Side-chain replacements in an antibody Fv designed against a fatty acid binding protein

An exposed isoleucine on a helix marked the site studied on the target, fatty acid binding protein 7, brain, b, from Characoidei. Together with a loop valine, it formed a hydrophobic patch among charged and polar residues. All structures were computed, and every statement about binding rests on a prediction, not a measurement.

Target sequence: MDALCGSWKMVKSENVDDYLKALGHDDELRQIGNIVKPMITISQDGDTVVVKTETSVKSSESSFILGQELDHTTIDNRNCKSVVYVDEGQLVHVQKWDGNVTTITREVKDGQMIVTLTFEDAVAVCAYDRV

Starting Fv: VH: EVQLVESGGGLIQPGGSLRLSCAASGFTFSFSWMSWVRQAPGKGLEWVSVIQSTGKTNYADSVKGRFTISRDNSKNTLYLQMNSLRAEDTAVYYCARQLFDFFSYWGQGTLVTVSS VL: DIQMTQSPSSVSASVGDRVTITCRASQGIDAYIAWYQQKPGKAPKLLIYANTILSSGVPSRFSGSGSGTDFTLTISSLQPEDFATYYCQQDYGTPRTTFGPGTKVDIK

Predicted structure:
Amino acid sequence: MDALCGSWKMVKSENVDDYLKALGHDDELRQIGNIVKPMITISQDGDTVVVKTETSVKSSESSFILGQELDHTTIDNRNCKSVVYVDEGQLVHVQKWDGNVTTITREVKDGQMIVTLTFEDAVAVCAYDRV
Amino acid sequence: EVQLVESGGGLIQPGGSLRLSCAASGFTFSFSWMSWVRQAPGKGLEWVSVIQSTGKTNYADSVKGRFTISRDNSKNTLYLQMNSLRAEDTAVYYCARQLFDFFSYWGQGTLVTVSS
Amino acid sequence: DIQMTQSPSSVSASVGDRVTITCRASQGIDAYIAWYQQKPGKAPKLLIYANTILSSGVPSRFSGSGSGTDFTLTISSLQPEDFATYYCQQDYGTPRTTFGPGTKVDIK
Repeated sequence: MDALCGSWKMVKSENVDDYLKALGHDDELRQIGNIVKPMITISQDGDTVVVKTETSVKSSESSFILGQELDHTTIDNRNCKSVVYVDEGQLVHVQKWDGNVTTITREVKDGQMIVTLTFEDAVAVCAYDRV
Repeated sequence: EVQLVESGGGLIQPGGSLRLSCAASGFTFSFSWMSWVRQAPGKGLEWVSVIQSTGKTNYADSVKGRFTISRDNSKNTLYLQMNSLRAEDTAVYYCARQLFDFFSYWGQGTLVTVSS
Repeated sequence: DIQMTQSPSSVSASVGDRVTITCRASQGIDAYIAWYQQKPGKAPKLLIYANTILSSGVPSRFSGSGSGTDFTLTISSLQPEDFATYYCQQDYGTPRTTFGPGTKVDIK
């Protein structure tokens, strides 16, 4: 967890369009999703993890208590139940909505934060450099 | 193709009620925030109300307590219930898809005239 | 609510002219401003979002600039189809958004 804390800027992404399409997003949202390069700031105080996401079109901040399910409106406007927990050095975020489940994992690999987003057969991978 | 089609406008006396509808297609309605924006004849744009994907609502002060925004995601339809109408509510009412926080698509508008 | 003002309220211009429209917010709004074009009898059309990003299909003669409280829409070479009213919108104070009063661009 400590390695993930700090500010990170996206430098590379793969298959984000496929992931967003699988979630059910239309062409207009997907076009914006393909061009934004978010900055993510992660902080932790005890069992509370705060994730701030900043893009050119919208910013959001969400607080999670590790292991506790809570209501969460995502930056792409989905109304989810979210659970965030640590597993083998990865920060795992599970989002459930309307009978669907998507999983977002965050880990530090070779000095970068690697974010993997999985929904059904779609897998997106995003690399972030520490700022 | 995105389409937003408003209906339900018309002539009503002050104190009356109208319900506007907006039929949406061509985008993921249930993920979208939806707004009503109005324009009085010869005047500028005025935001009226928004309903979030969560169902949470906000209103401009000029309509708060008189107007109720709602949505039916199973029908891809946005509604505006307008009660206690006043002459100053006379306007073209636009249904707008809110993408993030800006209005990417607009309907053609429906005219509401409040006159004795 | 965040108040938006626009200047000028109207401008008369000829085809080929450079037209500049200014929008001012009552507080800092970062880059969270959008611009709309409206022709008589038509719905508004999104031109620019996030201050500088052109909406799909918008000609490159349109551009947005500015920061903080002061923002500018520029039409580099006015075309016959550009005679319209232009509105700015802050989307910083979401969900409570506000529009500027509009700037009418007329034929000289």

Numbering is sequential along each chain, and residues without a VH or VL label belong to the target. In the starting model, VH L99, VH F100, VH F102 and VL Y49 covered the patch at I32 and V57. VH R97 paired with D26 and E28, VH D101 paired with K58, and CDR-H2 met N77 and N79. Each mutant was compared with its parent, the best design at that point.

The first mutant combined VH F100Y with VL Y49N. Both original rings lay against I32 and V57, and the phenylalanine also reached K58. The calculation strongly disfavored the pair and gave no reliable binding geometry. Adding a hydroxyl to one ring and exchanging the other for a small amide probably suited the nonpolar patch poorly, although their effects were not separated.

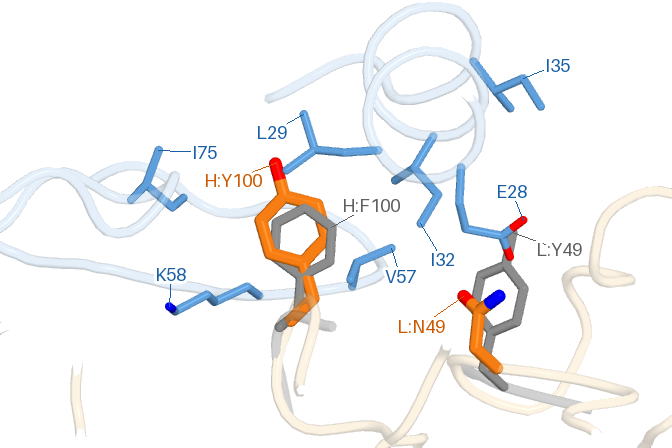
VH F100Y and VL Y49N near target I32, V57 and K58, with old side chains in gray, new ones in orange and target residues in blue. Dashes in these pictures mark polar contacts in a single prediction; only those that persist from model to model count as bonds in the text.

VL S55R/T94S changed positions in CDR-L2 and CDR-L3 that had no persistent contact with the target. This mutant was predicted to stabilize the complex and became the parent. VL R55 formed a salt bridge with E28, while VL S94 remained out of contact. The likely source of the gain was the arginine, long enough to bring a positive charge to the helical glutamate.

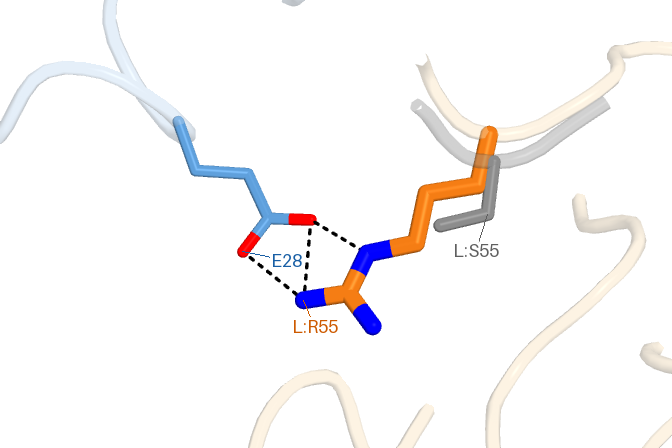
VL S55R beside target E28.

VH Q52R/S53T/T54N was tested with VL D30G. VH S53 had rested on N77 and hydrogen-bonded to the N77 backbone and to N79, VH T54 had touched T73, and the other two residues had no steady contacts. The calculation favored the set, and all four replacements were carried forward. VH T53 preserved the serine's interactions, VH N54 only grazed T73 and N79, and VH R52 and VL G30 stayed clear. Elsewhere, the VH T28 backbone gained a hydrogen bond to D26. The branched threonine may have steadied CDR-H2, but the contacts singled out no cause.

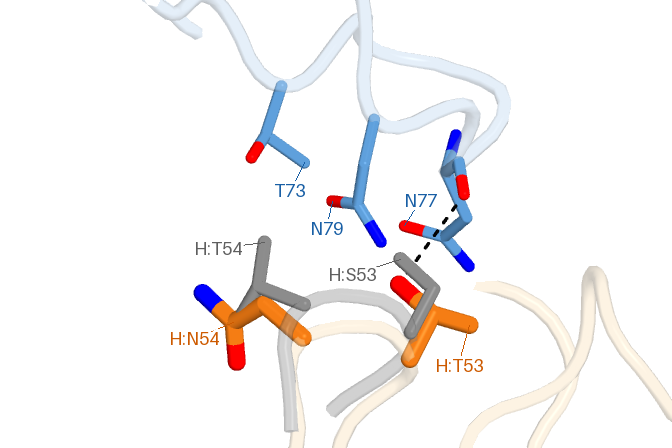
VH S53T/T54N with target T73, N77 and N79.

Another mutant joined VH D101N to VL I53K/R55Y/R96H. In the parent, VH D101 and VL R55 formed salt bridges with K58 and E28, respectively, VL I53 leaned on I35, and VL R96 had no lasting contact. A large destabilization was predicted. VH N101 only brushed V57 and K58, VL K53 left I35, VL Y55 met E28 through packing and a hydrogen bond, and VL H96 remained uninvolved. Exchanging charge pairs for neutral contacts while giving up a hydrophobic one plausibly outweighed the packing gained by CDR-H1 and CDR-H2, with no single loss identifiable as decisive.

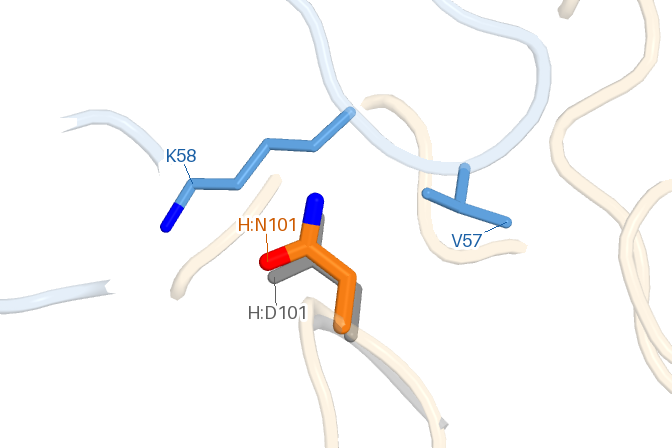
VH D101N near target V57 and K58.

VH L99I/F100S altered CDR-H3, where the leucine contacted E28, L29 and I32 and the phenylalanine contacted I32, V57 and K58. It was heavily disfavored by the calculation. VH I99 no longer reached L29. VH S100 hydrogen-bonded to the V57 backbone and still touched K58 but lost I32, and the VH D101 salt bridge also disappeared. The new polar bond apparently could not make up for reduced coverage of the hydrophobic surface.

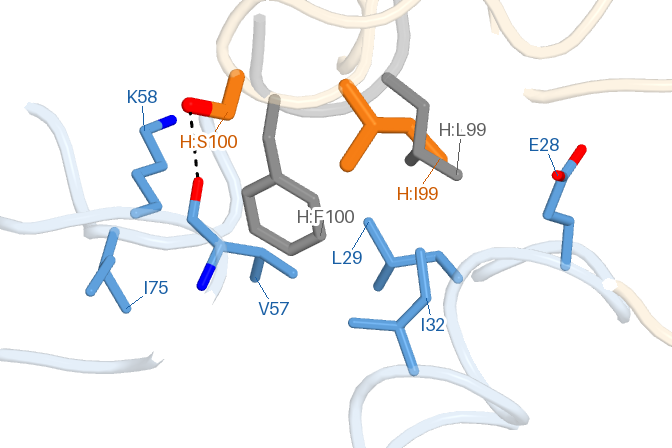
VH L99I/F100S among target E28, L29, I32, V57 and K58.

VH T28S was paired with VL R55Y, replacing a threonine that hydrogen-bonded to the backbone of G24 and D26 and the arginine that paired with E28. The combination was predicted to destabilize the complex. VH S28 kept bonds to G24 and D26, and VL Y55 again lay against E28 and hydrogen-bonded to it. Because serine retained much of the threonine's role, loss of the arginine's charge seemed the likelier cause, even though VH R97 picked up a salt bridge to E28.

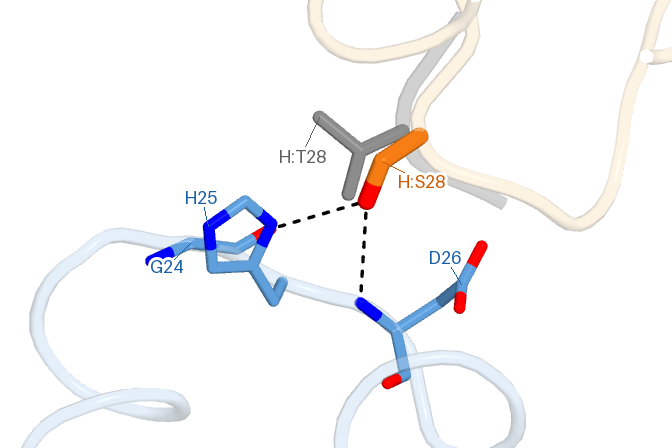
VH T28S alongside target G24, H25 and D26.

VH F100Y was next combined with VL I53M. The original phenylalanine sat on I32, V57 and K58, and the isoleucine on I35. The calculation disfavored this mutant by a wide margin. Both new side chains kept those partners, so the local contacts did not explain the result. A cost of burying the tyrosine hydroxyl or ordering the flexible methionine was possible, as was an effect of shifts elsewhere, which included lost backbone hydrogen bonds to N77 and N79.

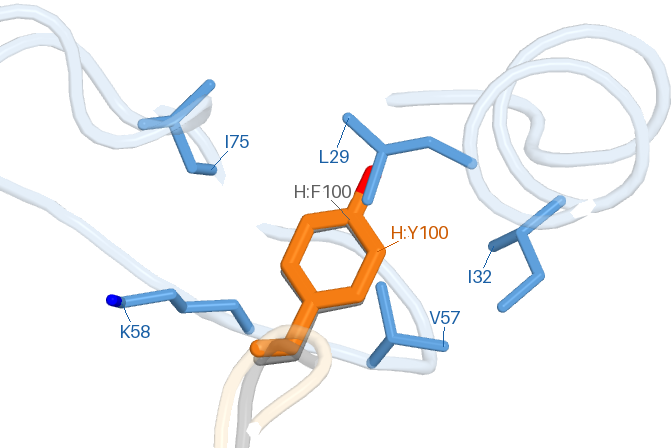
VH F100Y with target L29, I32, V57, K58 and I75.

In the mutant carrying VH F27T and VL R55F, the outgoing residues were a ring resting on D26 and the charged partner of E28. The predicted complex was much less stable. VH T27 hydrogen-bonded to D26, but the neighboring VH T28 backbone lost its bond to that residue, and VL F55 offered E28 only nonpolar contact. This was consistent with E28 preferring a cation to an aromatic ring, although the VH replacement may have contributed.

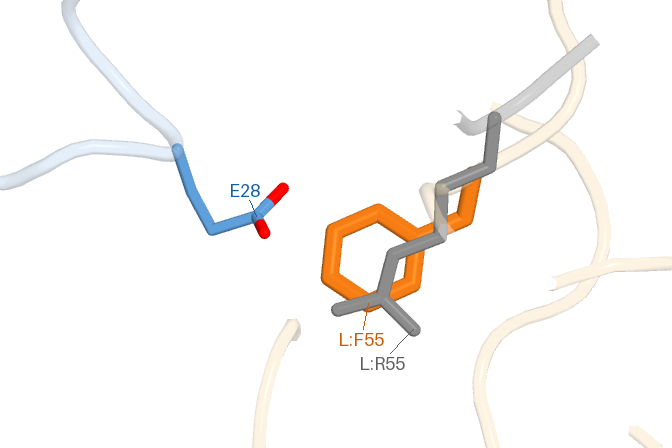
VL R55F next to target E28.

VH Y105K and VL Y32F replaced two tyrosines. The first lay against E28, while the second touched V57 and hydrogen-bonded to S59 and the T55 backbone. The calculation was essentially indifferent, and the parent was retained. VH K105 made no steady contact, and VL F32 kept only the packing on V57. The hydroxyl of VL Y32 therefore appeared dispensable here, though new bonds from VH R97 and VH S104 to E28 may have masked a cost.

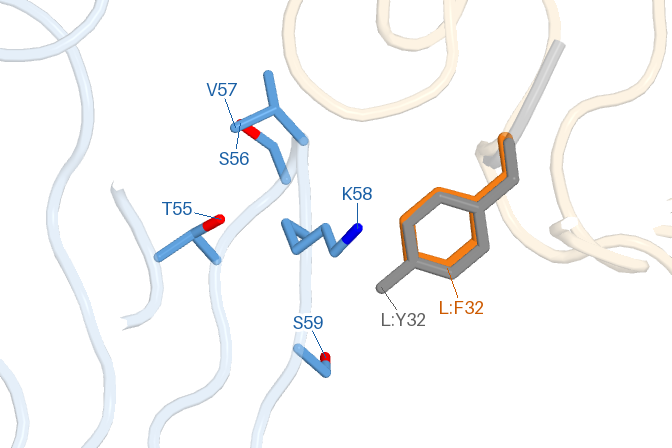
VL Y32F beside the target segment from T55 to S59.

VH T53V/F100Q involved both the threonine bonded to N77 and N79 and the ring on I32, V57 and K58. It was predicted to destabilize the complex severely, and the Fv could not be placed with confidence. Valine has the shape of threonine without its hydroxyl, and glutamine puts an amide in place of a nonpolar ring, so either replacement could have mismatched its part of the site.

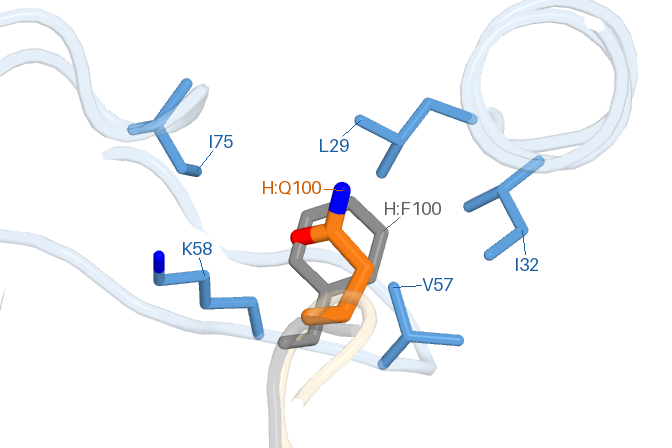
VH F100Q near target I32, V57 and K58.

VH F27Y/T53Y/N54Y was introduced with VL Y49A. Beforehand, VH F27 touched D26, VH T53 bonded to N77 and N79, VH N54 skimmed T73 and N79, and VL Y49 covered I32 and V57. This set was strongly disfavored by the calculation, with no dependable model of its contacts. The adjacent tyrosines may have crowded CDR-H2 against the target, while alanine would have left part of the hydrophobic patch uncovered.

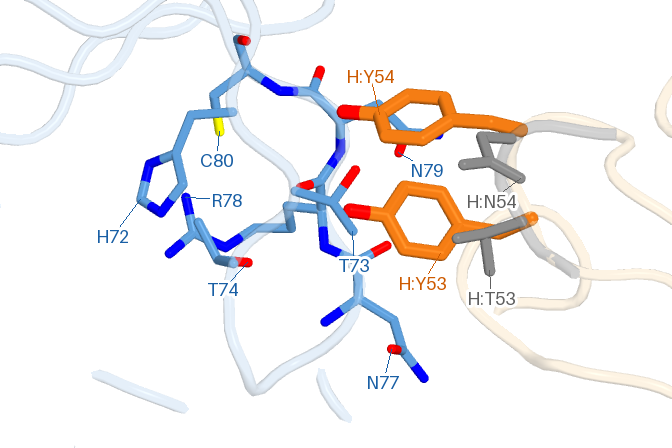
VH T53Y/N54Y laid onto the parent's pose, with target T73, N77, R78 and N79.

VH R97S/S104N was combined with VL A50E/S56R. VH R97 had formed a salt bridge with D26, VH S104 had contacted E28, VL A50 had sat against target S56, and VL S56 had lightly touched Q31. Predicted stability fell sharply, and no trustworthy arrangement emerged. Removing a cation beside the acidic residues and putting glutamate in a space occupied by a methyl group were both plausible, unseparated causes.

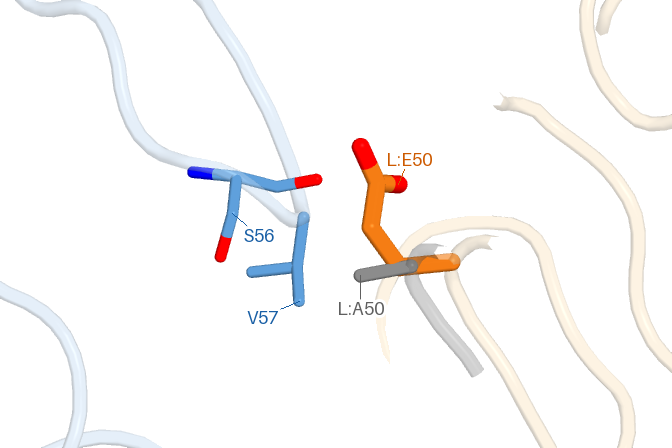
VL A50E with target S56 and V57.

VL Y49T/A50Y exchanged the framework tyrosine on I32 and V57 and the adjacent alanine on target S56. The calculation greatly disfavored the change and left the binding mode uncertain. A ring moved one position along the chain probably could not cover the same patch and may have collided with the target loop.

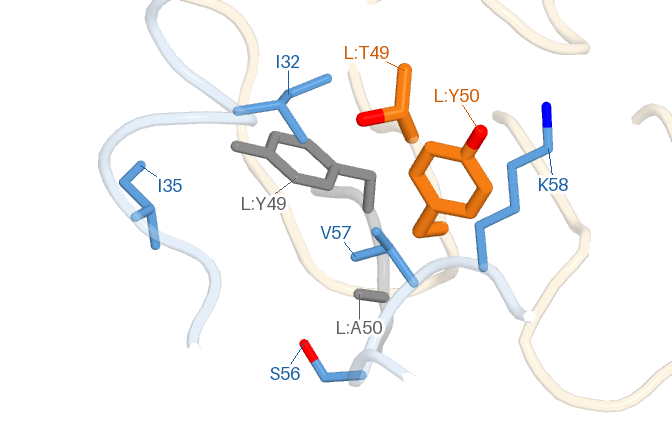
VL Y49T/A50Y near target I32, I35, S56 and V57.

VH W33D/Q98R replaced a tryptophan in marginal contact with K58 and N77 and a glutamine with no regular target partner. The pair was favored by the calculation and was carried forward. VH D33 hydrogen-bonded to N77, and VH T53 gained a bond to N79 while losing its packing on N77. A small polar residue may have suited this asparagine-bearing edge better than the bulky indole, although VH R98, still out of contact, could have acted indirectly. The salt bridge from VH D101 to K58 was lost, suggesting that it was not essential.

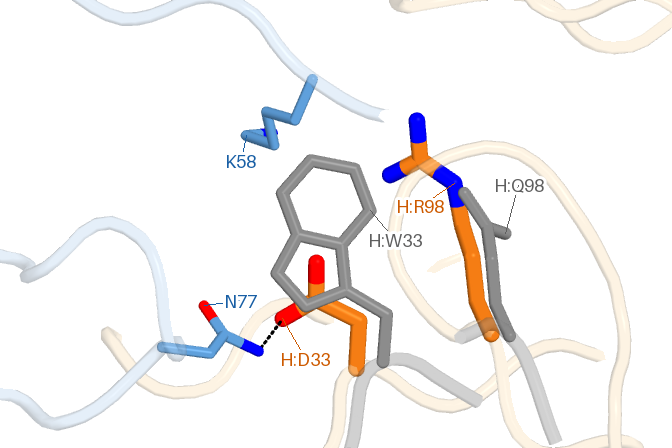
VH W33D/Q98R with target K58 and N77.

On this parent, VH T28S was tested with VL I33L. The threonine hydrogen-bonded to the G24 backbone, and the isoleucine had no steady contact. Predicted stability was about unchanged, so neither replacement was kept. VH S28 retained the bond to G24 and added bonds and packing with D26, while VL L33 stayed off the target. This tolerance of serine supported the inference that VL R55Y had caused the earlier decline when paired with VH T28S.

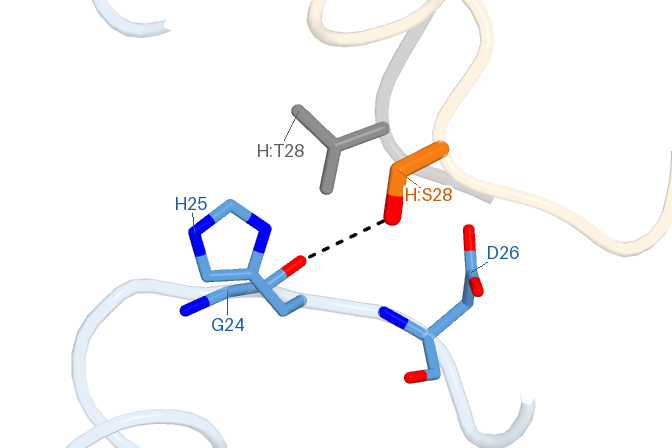
VH T28S beside the target loop residues G24, H25 and D26.

The best design overall carried VH W33D/Q52R/S53T/T54N/Q98R and VL D30G/S55R/T94S. The calculation strongly favored it over the starting Fv, and its interface was modelled with confidence.

Final Fv: VH: EVQLVESGGGLIQPGGSLRLSCAASGFTFSFSDMSWVRQAPGKGLEWVSVIRTNGKTNYADSVKGRFTISRDNSKNTLYLQMNSLRAEDTAVYYCARRLFDFFSYWGQGTLVTVSS VL: DIQMTQSPSSVSASVGDRVTITCRASQGIGAYIAWYQQKPGKAPKLLIYANTILRSGVPSRFSGSGSGTDFTLTISSLQPEDFATYYCQQDYGSPRTTFGPGTKVDIK

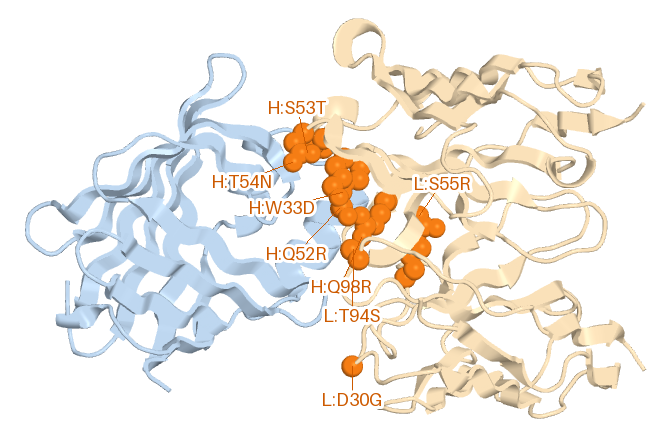
The final complex, with the target in pale blue, the Fv in pale orange and side chains that differ from the start as orange spheres.

Taken together, the predictions favored a hydrophobic cover over L29, I32 and V57, supplied by VH L99, VH F100, VH F102 and VL Y49, with VL I53 on I35 and a small VL A50 against target S56. Beside that core, they favored arginines facing the acidic residues, VL R55 at E28 and VH R97 at D26. The polar edges were best served by compact hydrogen-bonding side chains: threonine or serine at VH position 28 for the G24 backbone, and VH D33 and VH T53 for N77 and N79. The features to avoid, all inferred from combined replacements, were added polarity at VH position 100, loss of the VL Y49 ring, neutral residues in place of either interface arginine, and bulky side chains at VL position 50 or VH positions 53 and 54.